The target is a bacterial toxin of the RelE/ParE family, part of a type II toxin-antitoxin system. The site lay mostly on helices near its N-terminus and extended onto neighboring strands and loops, mixing nonpolar side chains with charged ones. The binder was a 67-residue miniprotein that met this surface with two helices. Every structure and outcome described here was computed, and none was measured.

Target sequence: MNHHILFTPQALEDLAQLDTPVAKRIIEKIQWLAEHLDQIQPETLTGAFANLYKLRVGHWRILYTIDAAQSQLTIHVIAHRRNVYKT

Starting binder sequence: SEEEKRELFRKFERLFRIAKAVAEESGSDVPELIRRLIRTMEKIAERRGIDPEDFKRFIARLRRKYQ

The predicted pose of the binder on its target:
């Protein structure tokens, strides 16, 4: 079953600042993630951000959480790799 | 300000178009994605003090334009 995609206000504002080709690539990958989540092992973000996962799209990182009970994928932050924690 | 509102709505329209097109191409549930996107856009507009009636008219325009 596909997960439903939710963008937080922060994530949507992050996305709104990106050029159209970049925003398109990121949305395409998020849709792919939502469709294939049962079939992959998400990459966890280490340190103080337990249960937060990371998706890599070129130079961009998308931080998300999964609510399996509601089949929901929540996008929290979209940031350039140099602005994400290096752990 | 009126200029800040117009810029925000322009950015929202661009995202609406991109998200709709991507969801249609993937065979995803387009109405559900759009509904959730609009809900988040509404929260942002609210936090920025934008008149709810202006937002409502903006969304109605988008729906007519992109059927």
């Amino acid at each position: 079953m596909n997960h439903h995609i939710l963008f937080t206000p922060q994530a949507l504002e992050d996305l709104a600042q990106l050029d159209t080709p970049v925003a398109k690539r990121i949305i395409e990958k998020i849709q792919w993630l939502a469709e294939h989540l049962d079939q992959i092992q998400p990459e966890t973000l280490t340190g103080a951000f337990a249960n937060l996962y990371k998706l890599r799209v070129g130079h961009w990182r998308i931080l998300y959480t999964i609510d399996a009970a509601q089949s929901q994928l929540t996008i929290h932050v979209i940031a350039h790799r140099r602005n994400v924690y290096k752990t | 300000s009126e200029e800040e509102k117009r810029e925000l709505f322009r950015k929202f329209e661009r995202l609406f178009r991109i998200a709709k097109a991507v969801a249609e191409e993937s065979g995803s549930d387009v109405p559900e994605l759009i509904r959730r996107l609009i809900r988040t856009m509404e929260k942002i507009a609210e936090r920025r003090g934008i008149d709810p009636e202006d937002f409502k008219r903006f969304i109605a325009r988008l729906r007519r334009k992109y059927q």

In the starting model, the binder's first helix laid L15, I18 and V22 along a stretch of the target running from L12 to Q31. Binder S26, and S28 in the following loop, hydrogen-bonded to the target's E35. The second helix set L33 and L37 against the target's strand residues I5 and F7, and T40, I44 and R47 around its P9. Each variant was built on the best design so far, the current lead, and compared with it. All mutations were in the binder.

The first variant, S28A, was predicted to bind the target better. The loop serine had hydrogen-bonded to the target's Q31 and E35, whereas alanine only brushed N2 and Q31. Binder L37 also lost its contact with the target's F7. These losses do not explain a gain, though hydrogen bonds at an exposed edge often add little because water can satisfy the same groups. S28A became the current lead.

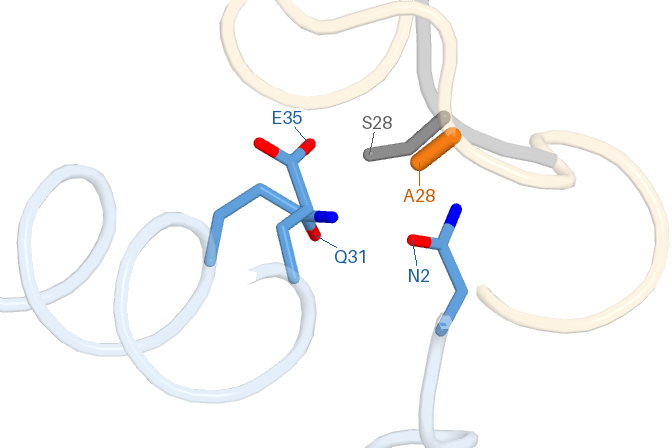
S28A beside target residues N2, Q31 and E35, with the old side chain in gray, the new one in orange and the target's residues in blue. The close-ups each come from a single predicted structure, whose polar contacts are dashed; the text counts only contacts that most of the models share.

For E7A/A21E, the computed verdict was detrimental. Position 7, in the first helix, had no consistent contact with the target as either glutamate or alanine. A21, in the same helix, had none either, but its replacement formed a salt bridge with the target's K24. The pair fared worse despite that bridge, and this variant alone could not say which mutation was responsible. Neither was kept.

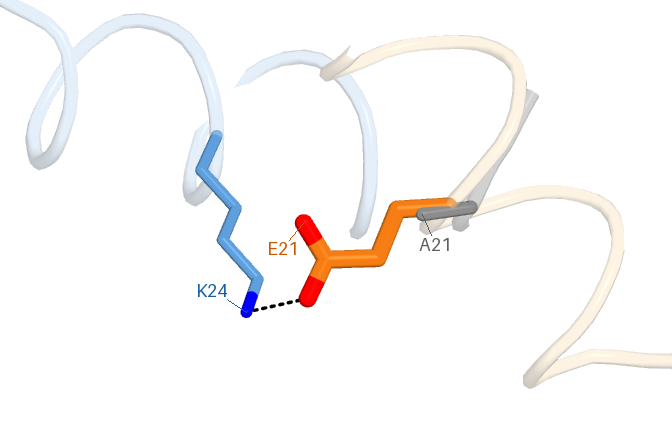
A21E with the target's K24.

Putting L37V into the current lead greatly loosened its predicted grip. The leucine, in the second helix, had rested against the target's L12, and with valine the binder could no longer be placed reliably. Valine is shorter and branches right next to the backbone, which makes it less comfortable in a helix. It may have both fallen short of the nonpolar surface and unsettled the helix carrying it.

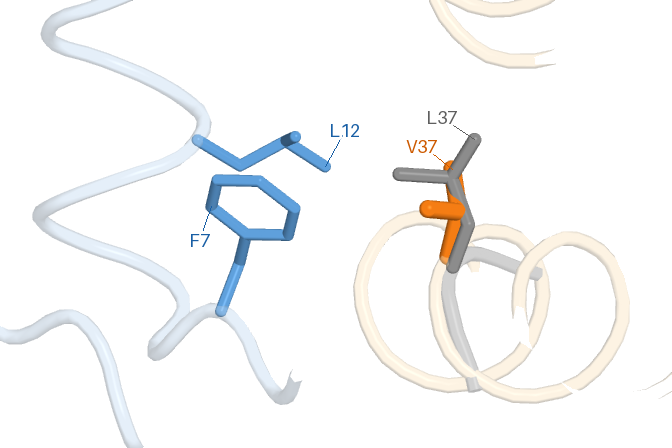
L37V with the target's F7 and L12.

With A19G, binding was expected to be much weaker than the current lead's. The alanine, in the first helix, had only grazed the target's I27, yet the glycine variant had no dependable bound structure. So faint a contact hardly accounts for the result. Glycine makes a helix more flexible, which may have mattered while little else compensated, but the contacts could not confirm that. The mutation was set aside.

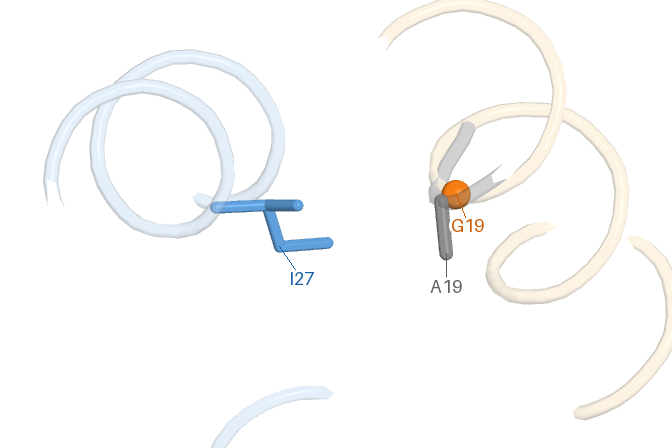
A19G with the target's I27.

A21E on its own made the binder worse in the prediction. Once again, glutamate replaced an alanine with no regular target contact and formed a salt bridge to the target's K24. This showed that A21E could do harm without E7A. Perhaps an exposed ion pair did not repay the cost of bringing another acid near the target's E28, which already sat close to binder E25. Whatever the cause, an added contact did not guarantee a better design, and alanine stayed.

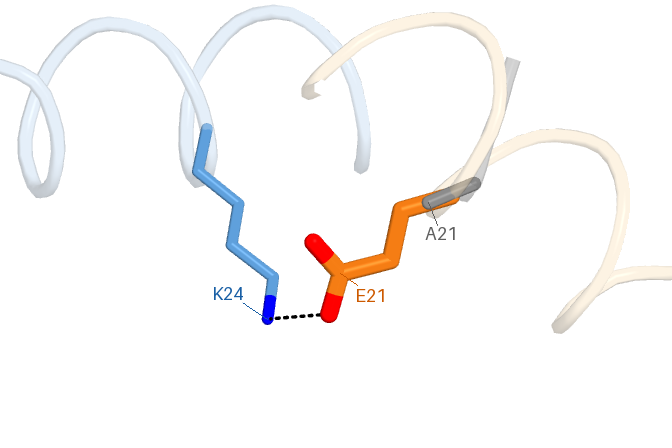
A21E, made alone, with the target's K24.

The modelled effect of I18V was severely detrimental. From the first helix, isoleucine had lain against the target's T20, K24 and I27, and with valine no convincing complex emerged. The two side chains differ by just one carbon, and both branch next to the backbone. That suggested a close fit, in which isoleucine's full length was needed to cover I27 and the nonpolar parts of the threonine and lysine.

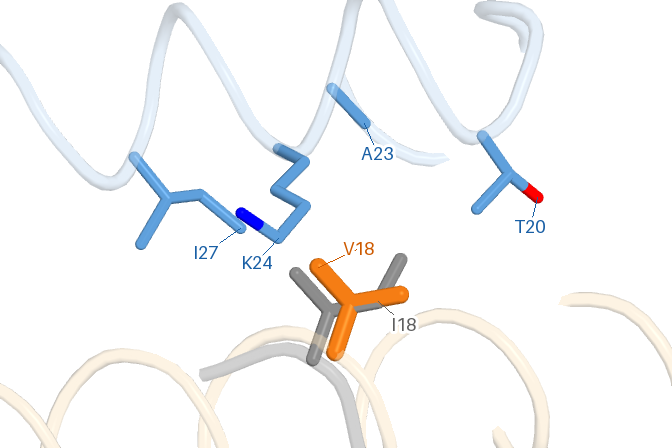
I18V with the target's T20, A23, K24 and I27.

Introducing L37F weakened the current lead's predicted hold on the target. Leucine had touched the target's L12, and phenylalanine kept that contact while reaching F7 as well. The wider contact did not help, possibly because a rigid ring fitted the space less well than leucine. With the smaller valine and the larger phenylalanine both faring worse, position 37 seemed to be sensitive to size and shape as well as hydrophobicity.

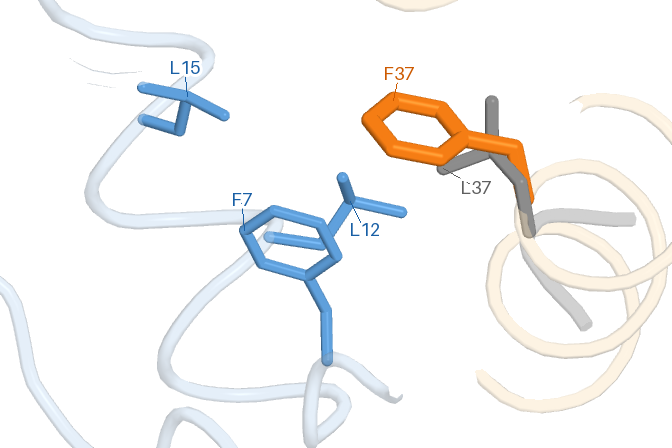
L37F with the target's F7, L12 and L15.

For L15F, the expectation was far weaker binding than the current lead's. The binder's L15, in the first helix, had nestled among the target's L12, L15 and A16. With phenylalanine there, the prediction failed to settle on a trustworthy arrangement. The likeliest reading is that leucine already filled this nonpolar patch, and that a ring could not enter without pushing the helices apart. The S28A design remained the current lead.

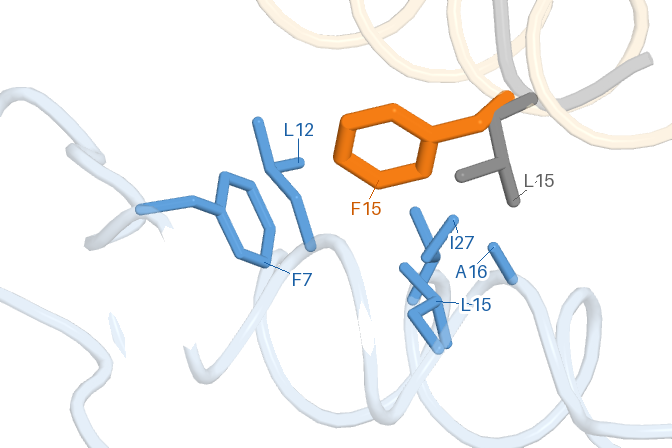
Binder mutation L15F with the target's F7, L12, L15, A16 and I27.

Together, A19G/S26R were predicted to make the binder better. Glycine 19 stayed in faint contact with the target's I27, much as alanine had. The visible change was at the end of the first helix, where serine 26 had offered a hydrogen bond to the target's E35. Arginine formed a salt bridge with that glutamate and also lay along the target's Q31 and W32. It suits such a spot because its long stem and flat charged tip can cover neighboring side chains while pairing with an acid.

Since A19G alone had done so badly, arginine was the more plausible source of the gain. S26R was not tested alone, however, so the two mutations may have depended on each other. Both were carried into the new current lead.

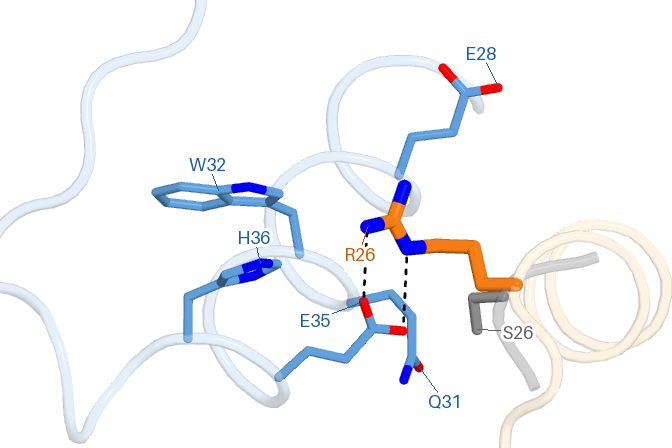
S26R with the target's E28, Q31, W32, E35 and H36.

The computed verdict on R26N was strongly detrimental. Asparagine, short and neutral, only skimmed the target's Q31 and E35, giving up the salt bridge and the contact with W32. The rest of the interface shifted too. Binder E25 gained a salt bridge to target K24, A28 settled against Q31, and L37 traded L12 for F7. Meanwhile, binder R36 lost its hydrogen bond to target Q72, and K43 left P9. Arginine's reach and charge seemed to help position the whole binder, and it was retained.

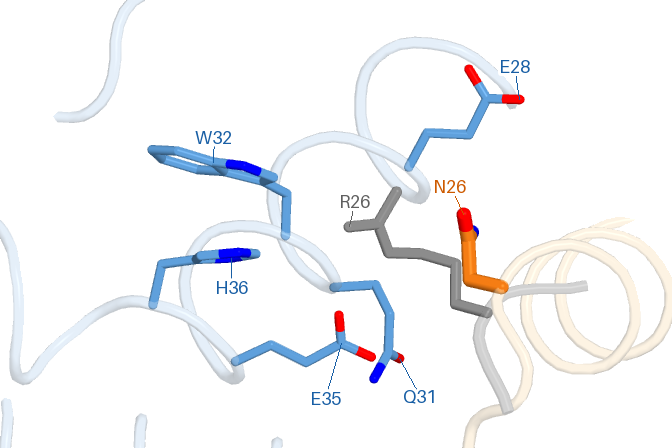
R26N with the target's E28, Q31, W32, E35 and H36.

Adding R47K to the current lead sharply loosened its modelled grip. The arginine, in the second helix, had leaned on the target's P9, while lysine made no lasting contact with the target. Both are positively charged, so the difference probably lay in shape. Arginine reaches farther and ends in a flat group that can rest against a proline ring, which lysine's small amine cannot mimic.

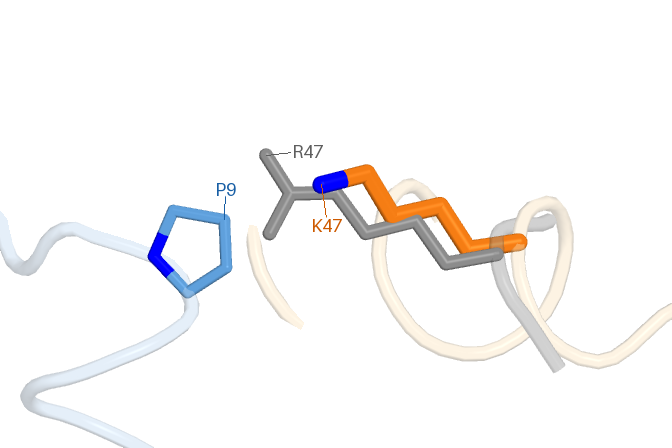
R47K with the target's P9.

With A28L, binding was expected to fall far below the current lead's. The loop alanine had been in glancing contact with the target's Q31, and leucine left the binder without a well-defined position on the target. A bulky nonpolar group may have crowded the polar edge formed by the target's Q31 and E35, or disturbed the turn between the binder's helices.

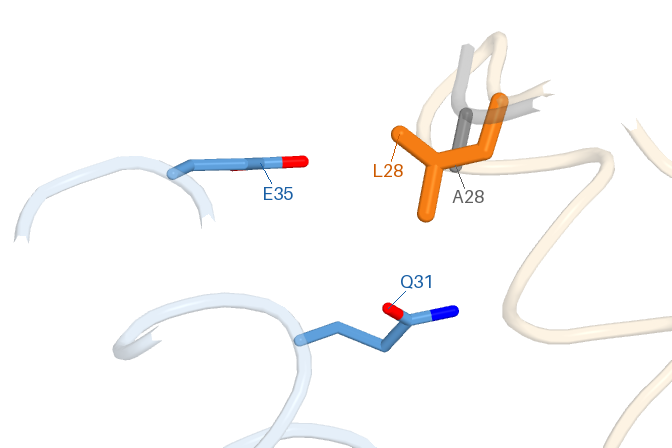
A28L with the target's Q31 and E35.

The I18M/L33I pair was predicted to make binding much worse. Binder I18 had sat against the target's T20, K24 and I27, while L33, in the second helix, had just reached I5. The double variant gave no reliable complex in which to examine the new side chains. Methionine is more flexible than isoleucine, and isoleucine branches closer to the backbone than leucine, so either swap could have spoiled the fit. The blame could not be divided, and both were dropped.

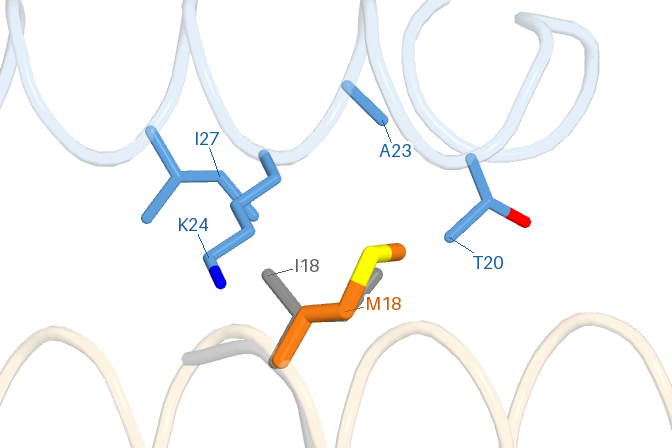
I18M with the target's T20, A23, K24 and I27.

In the modelling, A28I proved highly detrimental. Alanine's light touch on the target's Q31 again gave way to an uncertain placement of the whole binder. Serine and alanine had both been accommodated here, while leucine and isoleucine had not. That pointed to limited room in this loop, whichever way the larger side chain branched.

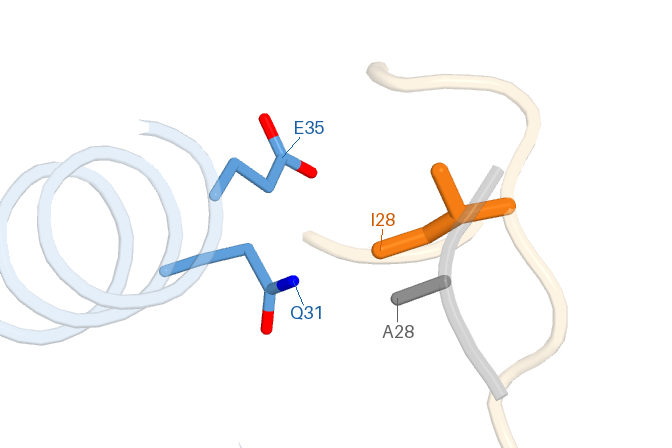
A28I with the target's Q31 and E35.

Building L33F into the current lead greatly tightened its predicted grip. Leucine had made only marginal contact with the target's I5, but phenylalanine lay against both I5 and F7. Binder L37 also regained contact with the target's F7. The ring apparently filled space that leucine had left open over the strand, where an aliphatic and an aromatic side chain offered it good partners. The same substitution had fared poorly at positions 15 and 37, so the benefit probably depended on having room to fill. L33F was carried forward.

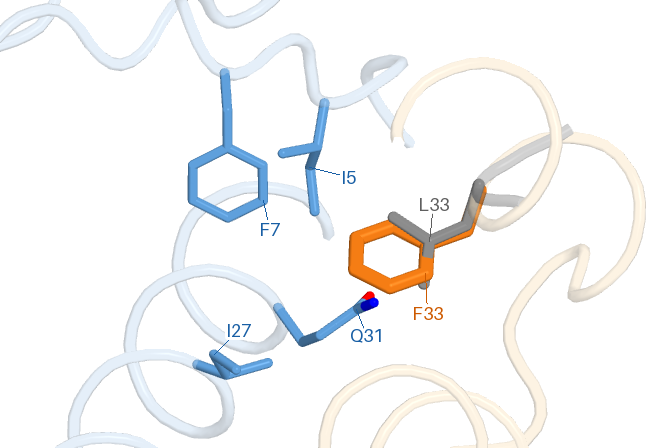
L33F with the target's I5, F7, I27 and Q31.

For R26N, now made alongside F33, binding was expected to be weaker than the current lead's. Arginine had lain along the target's Q31 and W32 and formed its salt bridge with E35, whereas asparagine merely brushed E28 and Q31. The setback was milder than before, perhaps because F33 helped hold the binder in place, but arginine was favored in both settings.

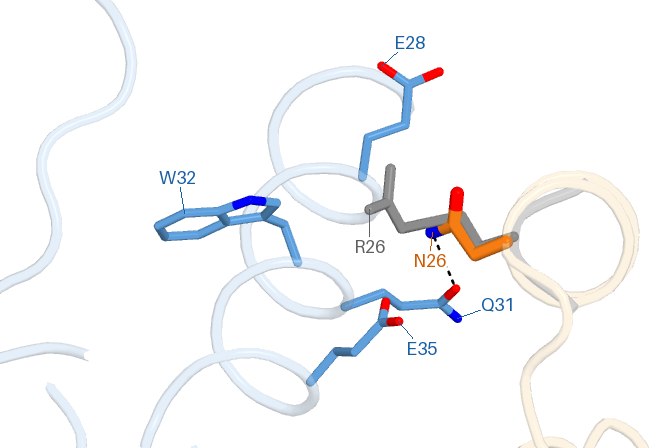
R26N in the F33-containing binder, with the target's E28, Q31, W32 and E35.

I18F was predicted to make the binder far worse. Isoleucine's contacts with the target's T20, K24 and I27 were replaced by no credible binding arrangement, probably because the ring was too large for the space. Valine had also fared badly here, as had methionine in a double variant, all consistent with a site closely matched to isoleucine.

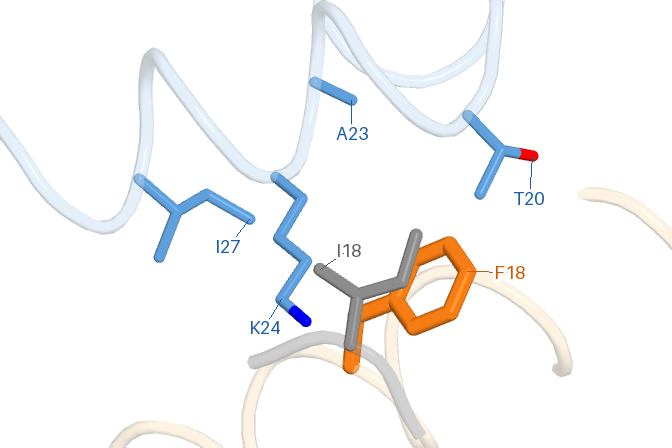
I18F with the target's T20, A23, K24 and I27.

The best design overall was therefore the one carrying A19G/S26R/S28A/L33F. It was predicted to bind far better than the starting design, and its interface was modelled with confidence.

Final binder sequence: SEEEKRELFRKFERLFRIGKAVAEERGADVPEFIRRLIRTMEKIAERRGIDPEDFKRFIARLRRKYQ

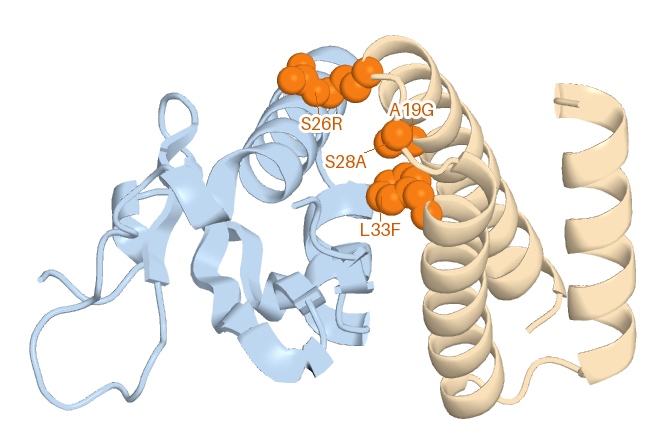
The final complex, with the target in pale blue, the binder in pale orange and the side chains that differ from the start as orange spheres.

For this target, the predictions favored a closely fitted nonpolar core. That meant leucine at binder position 15 against the target's L12, L15 and A16, isoleucine at 18 against T20, K24 and I27, and leucine at 37 against F7 and L12. Extra bulk paid off at position 33, where phenylalanine covered the target's I5 and F7. At the edges, the predictions favored arginine at 26, reaching the target's Q31, W32 and E35, arginine at 47 against P9, and a small alanine at 28.

Other contacts were present in both the starting and final models, though no mutation tested their value. Binder R14 hydrogen-bonded to the target's T20 and nearby backbone, R36 to Q72, and T40 to the backbone of F7. Binder K11, V22 and I44 added side-chain packing, and R48 paired with the target's E13.

The predictions argued against rings at binder positions 15, 18 and 37, valine at 18 or 37, bulky residues at 28, glutamate at 21, asparagine at 26 and lysine at 47. Glycine at 19 succeeded only in the company of arginine 26, so it should not be treated as helpful in itself. Above all, they favored side chains that matched the available space over those that simply added a contact.